Interviewer: What is the target?

Designer: A response regulator from Alphaproteobacteria, possibly just one domain of it.

Interviewer: The target's sequence is MNILHLRNRRILVVEDDYLIAEDLRHDLEQAGAIVVGPVPSVDKALRLLDANPAIDAAVLDVNLNGERSFPVAERLEAKAIPFLFATGYDLEDIQAQWRHVPVVTKPLQIALVARLLEQGRPA

The starting design, a 64-residue minibinder, is SIREKKDRIMDYIRDNLPDEYTYDILPYMLKPAEEMTPEELFEFRKHVYAAIKRMKRDRREAAQ

In silico complex, binder last:
């Protein structure tokens, strides 16, 4: 109840739907996170990554209104920023190169998200 | 609170989600917020998100 799993972590959220994006922000903020975004597209996500050197982690929807978020995943990997894919109940097609990345369903179980993002951090 | 979260979702549905996408979520829409458990709210959100994604996929495909 008072556990802030993500206290002061700056978390980029990439999600194309307004309701889902607001729910993600709220869930993460309740866990103590500082949400960067949410942004609805690859282009906006890349712009925020370039403008914000202090991003600690990211939560990426795989499908952003028909556009795949994999270019954002490439940039995050290049910056050594841990991330995970958040997906719906529809089928998702994750390229083989990204199958090592944790995948969770929405709505988020915050304790699980925090644990998965911590496992990806450098020691 | 559950009521505040449900009200926000109901507003979104009313404004954005055509009736043909709401059949699977009707039981949650009809349940009074004061009778809804956190687990039921979680399930409601899950079904609503799925409906939103289906709607957006269908609209995208129809525009092509």
């Amino acid at each position: 109840m008072n556990i802030l799993h993500l206290r002061n972590r700056r978390i980029l959220v990439v999600e194309d739907d307004y309701l889902i994006a607001e729910d993600l922000r709220h869930d993460l903020e309740q866990a103590g996170a500082i949400v960067v975004g949410p942004v609805p597209s690859v282009d906006k996500a890349l712009r925020l990554l370039d403008a914000n050197p202090a991003i600690d982690a990211a939560v990426l929807d795989v499908n952003l209104n028909g556009e795949r978020s994999f270019p954002v995943a490439e940039r995050l990997e290049a910056k050594a920023i841990p991330f995970l894919f958040a997906t719906g109940y529809d089928l998702e097609d994750i390229q083989a190169q990204w199958r090592h990345v944790p995948v969770v369903t929405k709505p988020l179980q915050i304790a699980l998200v925090a644990r998965l993002l911590e496992q990806g951090r450098p020691a | 609170s559950i009521r505040e979260k449900k009200d926000r979702i109901m507003d979104y549905i009313r404004d954005n989600l055509p009736d043909e996408y709401t059949y699977d979520i009707l039981p949650y829409m009809l349940k009074p917020a004061e009778e809804m458990t956190p687990e039921e709210l979680f399930e409601f959100r899950k079904h609503v998100y799925a409906a939103i994604k289906r709607m957006k996929r269908d609209r995208r495909e129809a525009a092509q």

Where is the site?

Designer: It spans the target's acidic Glu15, Asp16, Asp17, Asp23, Asp27 and Asp61, hydrophobic Leu19 and Ile20, and loops bearing Asn65, Tyr89 and Pro107. The binder faces it with helices 1 and 3. All structures and binding effects here are model predictions, so experiments might show something different.

Interviewer: Does the first candidate, I9F, favour binding or disfavour it?

Designer: Favours it, as predicted, and it becomes the running best. In helix 1, the binder's Ile9 only grazes target Leu19, whereas phenylalanine lies against both Leu19 and Asp23. The larger ring probably fills spare room. Nearby, binder Lys5 gains salt bridges to target Asp23 and Asp27.

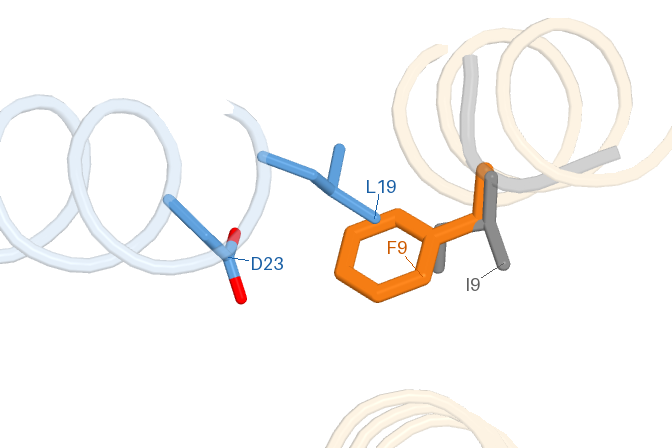
I9F beside target Leu19 and Asp23, with the old side chain gray, the new one orange and target residues blue. Throughout, dashed lines are the polar contacts of just the one model drawn; some don't hold up in repeat predictions, and the text doesn't count them.

Interviewer: Is the F9W+R45Y variant a weaker or stronger partner?

Designer: Much weaker, the model suggests, with no reliable placement on the target. Tryptophan may be too bulky for the space Phe9 occupies, and tyrosine cannot reproduce the salt bridges from Arg45, in binder helix 3, to target Asp23 and Asp27. Either could be responsible.

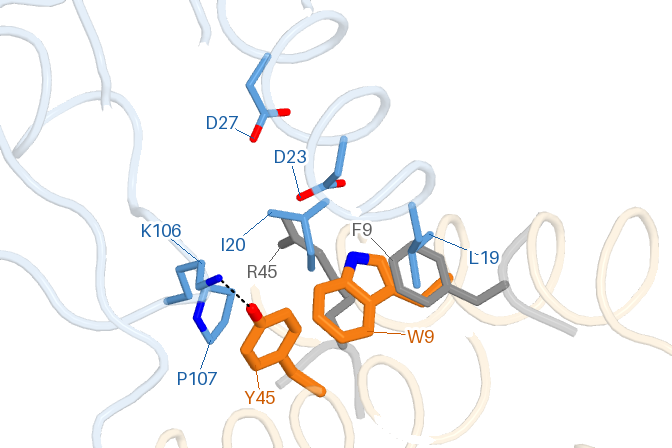
F9W+R45Y with target Leu19, Asp23, Asp27 and Pro107.

Interviewer: Is F9I+K46L expected to keep, gain or lose binding?

Designer: Likely to lose a great deal. The restored Ile9 makes no lasting contact, and the binder's Lys5 salt bridges disappear. In helix 3, Lys46 rests against target Tyr89 and Pro107, while leucine reaches only Pro107. Undoing the earlier gain probably contributes, but leucine's share is unclear.

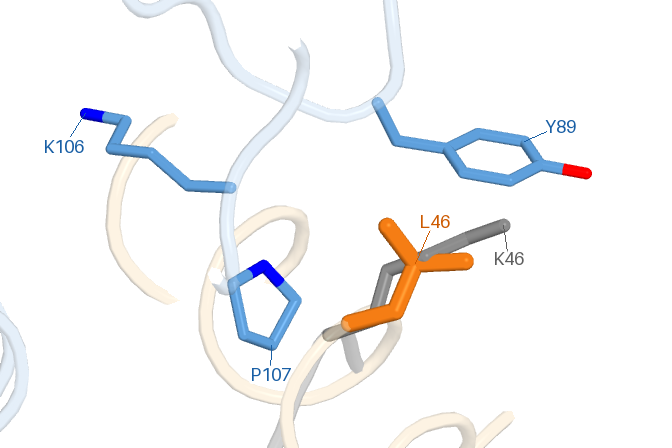
K46L with target Tyr89, Lys106 and Pro107.

Interviewer: Is K56D predicted to be the better binder?

Designer: No, predicted worse. The binder's Lys56, in helix 3, forms a salt bridge with target Asp17. Aspartate instead puts a negative charge beside Asp16 and Asp17, presumably turning attraction into repulsion.

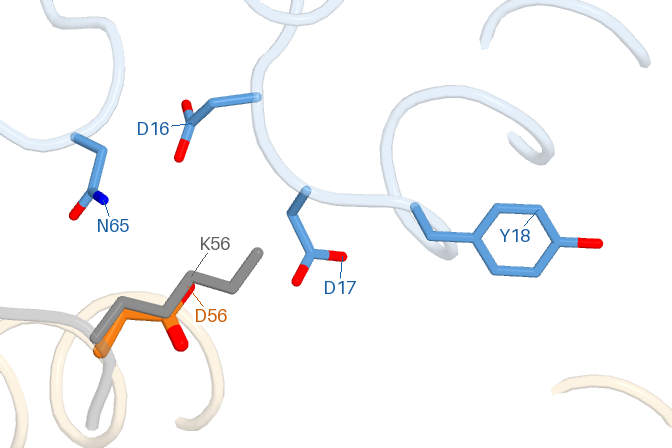
K56D near target Asp16 and Asp17.

Interviewer: Does F9M favour binding or disfavour it?

Designer: Strongly disfavours it, by prediction. Methionine gives up Phe9's contact with target Leu19 and just brushes Asp23, and binder Lys5 loses its bridge to Asp23. Together with the isoleucine result, this suggests that being hydrophobic is insufficient here, and that the broad, rigid ring matters.

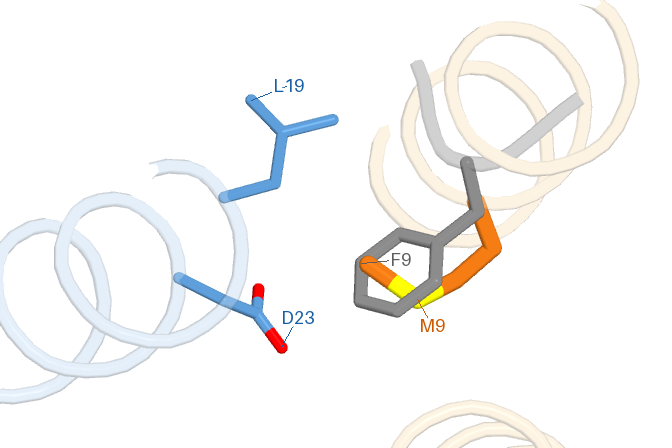
F9M beside target Leu19 and Asp23.

Interviewer: Is F42R+K46R+I52W+R60E a weaker or stronger partner?

Designer: Far weaker, it appears, and the model cannot settle on a complex. These helix 3 substitutions disturb Phe42 and Lys46 at target Pro107, Ile52 at Asp17, Leu19 and Ile20, and Arg60 at Asn65. Tryptophan might crowd the interface, and glutamate brings negative charge to an acidic site, but neither is tested alone.

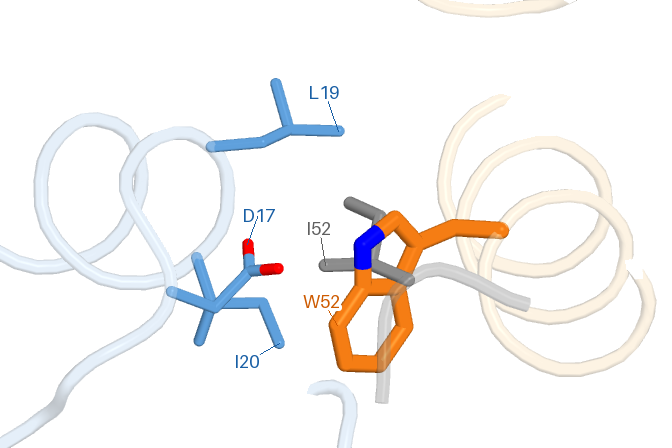
I52W with target Asp17, Leu19 and Ile20.

Interviewer: Should K46R+R60A keep, gain or lose binding?

Designer: Likely to keep it, though the running best stays unchanged. Arg46 still meets target Pro107 but leaves Tyr89. Alanine drops Arg60's hydrogen bonds to target Asn65 and scarcely reaches Gly66. Those lost contacts seem dispensable, unless the substitutions offset each other.

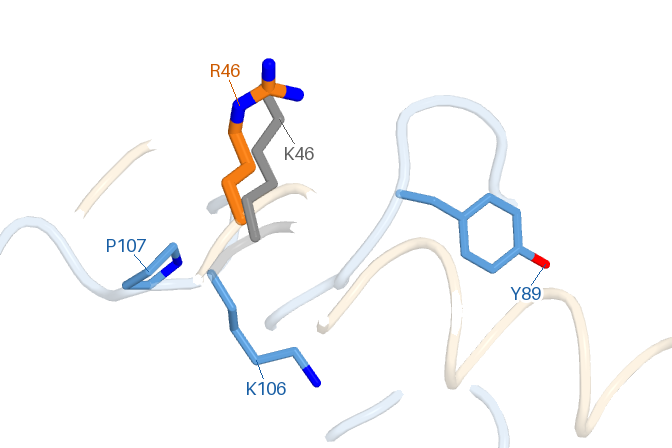
K46R with target Tyr89, Lys106 and Pro107.

Interviewer: Is R8K+R45H+K56L+R60K predicted to bind better?

Designer: No, predicted far worse, with no dependable bound arrangement. The binder's Arg8 and Arg45 pair with target Asp23, Arg45 also with Asp27, and Lys56 with Asp17. The new lysines retain charge, but histidine is mostly neutral and leucine entirely so. Lost charge pairing is a plausible cause, though no single substitution can be blamed.

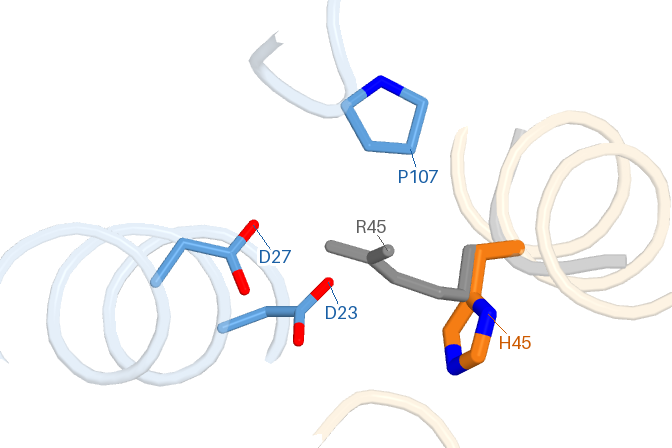
R45H, laid onto the earlier design's pose, with target Asp23, Asp27 and Pro107.

Interviewer: Does Y12R favour binding or disfavour it?

Designer: Disfavours it, in the model. Tyr12, in binder helix 1, hydrogen-bonds to target Asp17 and leans on Leu19. Arginine still touches Leu19 but bonds to its backbone instead of Asp17, and binder Phe9 loses contact with Leu19. Even on this acidic surface, added positive charge apparently cannot replace a well-placed ring.

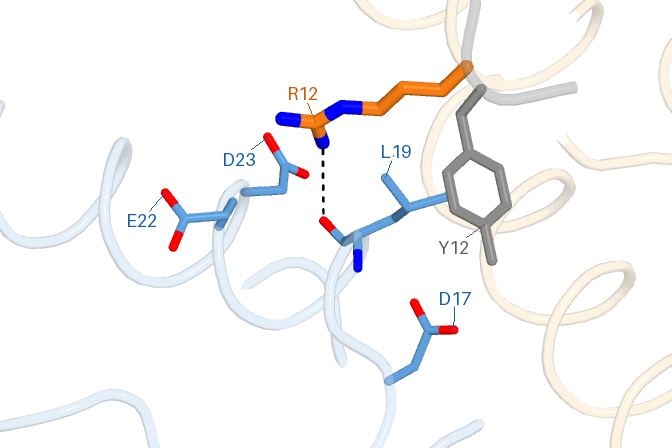
Y12R with target Asp17, Leu19, Glu22 and Asp23.

Interviewer: Is K5R+Y49F a weaker or stronger partner?

Designer: Stronger, the prediction says, and it is the new running best. In helix 1, Arg5 keeps lysine's bridges to target Asp23 and Asp27 and its hydrogen bond to His26, and now also lies against His26. In helix 3, Phe49 loses tyrosine's hydrogen bond to Asp23 but stays nestled among target Ile20, Asp23, Lys106 and Pro107. Binder Lys56 also regains a starting bridge to Asp16. The hydroxyl seems expendable, but the credit belongs to the pair.

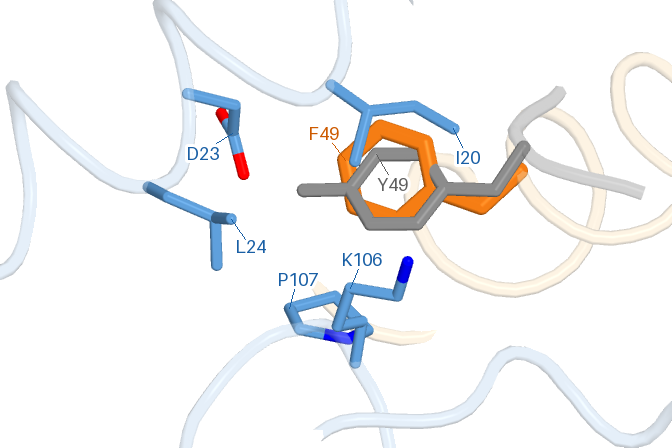
Y49F among target Ile20, Asp23, Lys106 and Pro107.

Interviewer: Is F42W+R45V+F49Y+K56W expected to keep, gain or lose binding?

Designer: Likely to lose heavily, and its position on the target becomes uncertain. Valine and tryptophan remove the charges with which Arg45 and Lys56 engage the target's aspartates, while Trp42 adds bulk where phenylalanine meets Pro107. Earlier designs accommodate Tyr49, so I suspect the other substitutions more.

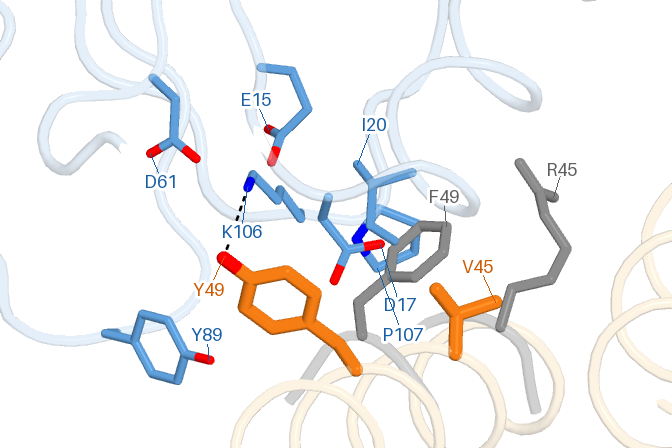
F49Y+R45V with target Ile20, Tyr89, Lys106 and Pro107.

Interviewer: Is L26E+L30Q+L41F+H47Y predicted to be the better binder?

Designer: Yes, predicted better, so all four carry into the running best. Positions 26 and 30 in binder helix 2 turn polar, while 41 and 47 in helix 3 take larger rings. None consistently touches the target, before or after. Binder Phe42 gains contact with target Gln109, and Arg5 loses its hydrogen bond to His26. The contacts don't explain the gain, which may come through the binder's own fold.

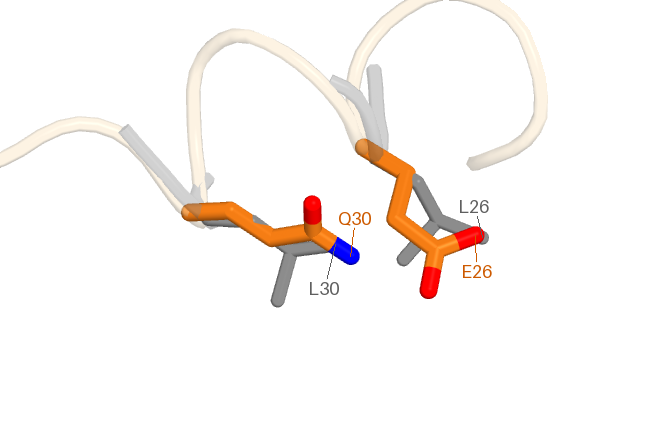
L26E+L30Q, with no target residue close enough to be drawn.

Interviewer: Does F9P+Y12V+R54K+K56R favour binding or disfavour it?

Designer: Heavily disfavours it, by prediction, leaving no trustworthy complex. The binder loses both rings that cover target Leu19, and proline may distort helix 1. The swaps at Arg54, beside target Tyr89, and Lys56, beside Asp16 and Asp17, preserve charge and look milder, but their effects cannot be separated out.

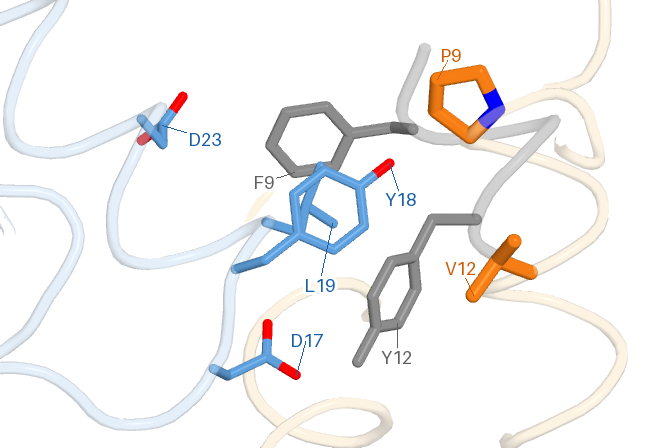
Y12V+F9P, laid onto the earlier design's pose, with target Asp17, Tyr18, Leu19 and Asp23.

Interviewer: Is I52N a weaker or stronger partner?

Designer: Much weaker, as modelled. The binder's Ile52 sits against target Asp17 and Ile20, which polar asparagine hardly reaches. Further along helix 3, Arg60 comes away from target Asn65 and Gly66. The hydrophobic fit at position 52 probably helps seat this stretch of helix.

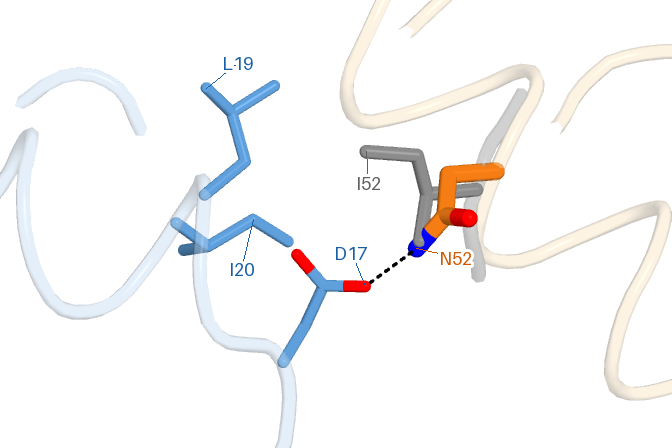
I52N with target Asp17, Leu19 and Ile20.

Interviewer: Should R5Q+F9Y+F49R+R54S keep, gain or lose binding?

Designer: Likely to lose a lot, with no convincing placement. Glutamine removes Arg5's charge from target Asp23 and Asp27, tyrosine adds a hydroxyl to the ring at Leu19, and serine shortens the side chain meeting Tyr89. Arginine replaces Phe49 with a positive charge where the ring lies by Ile20 and Lys106. Any of these could contribute.

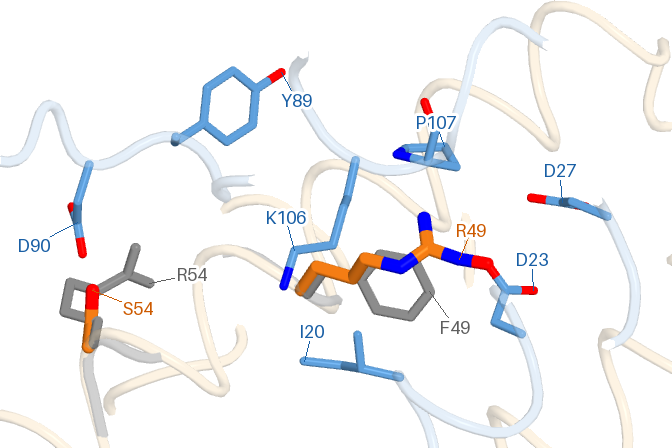
F49R+R54S with target Ile20, Asp23, Tyr89 and Lys106.

Interviewer: Is F42M+F49W predicted to bind better?

Designer: No, predicted worse. Met42 keeps phenylalanine's contact with target Pro107 but loses Gln109. Trp49 reaches target Leu24 and hydrogen-bonds to Asp23, yet binder Lys53 loses its bridge to Asp16. The larger ring may shift helix 3, or the loss of Phe42 may be the cost.

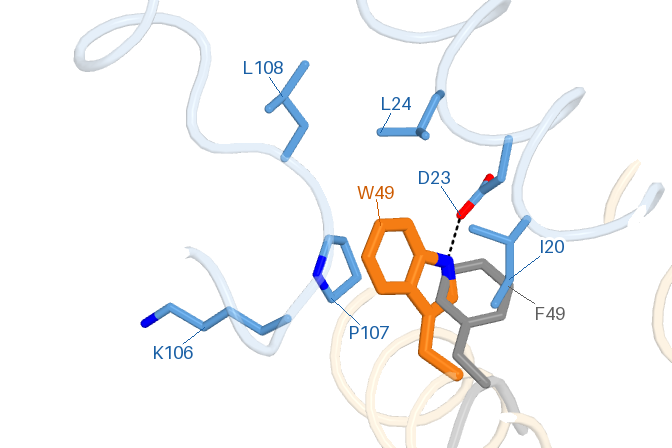
F49W with target Ile20, Asp23, Leu24, Lys106 and Pro107.

Interviewer: Does R60L favour binding or disfavour it?

Designer: Neither, the prediction suggests, so it is not carried forward. Arg60, near the end of binder helix 3, touches target Asn65 and Gly66, while leucine touches only Asn65. As the alanine variant also suggests, this edge position seems not to need a charge.

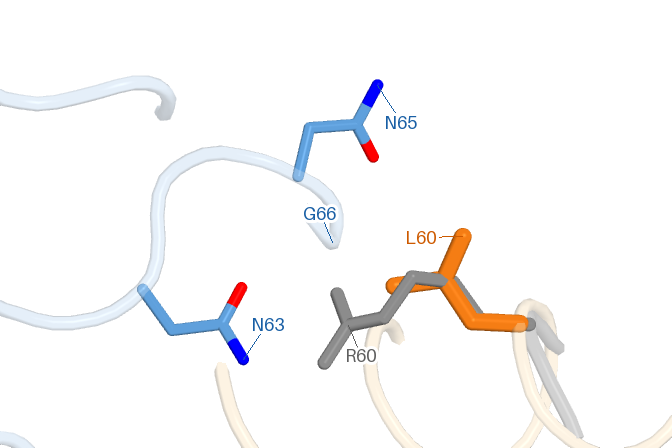
R60L near target Asn63, Asn65 and Gly66.

Interviewer: Which design is best overall?

Designer: The one carrying K5R+I9F+L26E+L30Q+L41F+H47Y+Y49F. It is predicted to bind far better than the start, with a confidently modelled interface. Its sequence is SIRERKDRFMDYIRDNLPDEYTYDIEPYMQKPAEEMTPEEFFEFRKYVFAAIKRMKRDRREAAQ

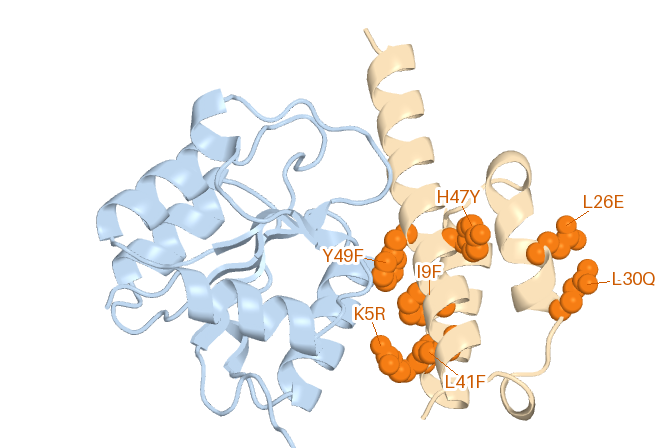
The whole final complex, with the target pale blue, the binder pale orange and side chains that differ from the start as orange spheres.

Interviewer: What does this target want from a binder?

Designer: The predictions favour hydrophobic contacts flanked by positive charges. On binder helix 1, that means phenylalanine at 9 and tyrosine at 12 over target Leu19. On helix 3, it means isoleucine at 52 against Ile20 and, on evidence from combined substitutions, phenylalanines at 42 and 49 by Pro107. Around them, binder Arg5 and Arg45 pair with target Asp23 and Asp27, Lys56 with Asp16 and Asp17, and Lys53, never varied here, with Glu15, Asp16 and Asp61. Position 60 accepts uncharged side chains, and changes away from the interface can help.

The predictions argue against negative charge at 56, asparagine at 52, arginine at 12, and isoleucine or methionine at 9. Every candidate that removes Arg45 or adds an interface tryptophan also fares worse, although always with other substitutions alongside.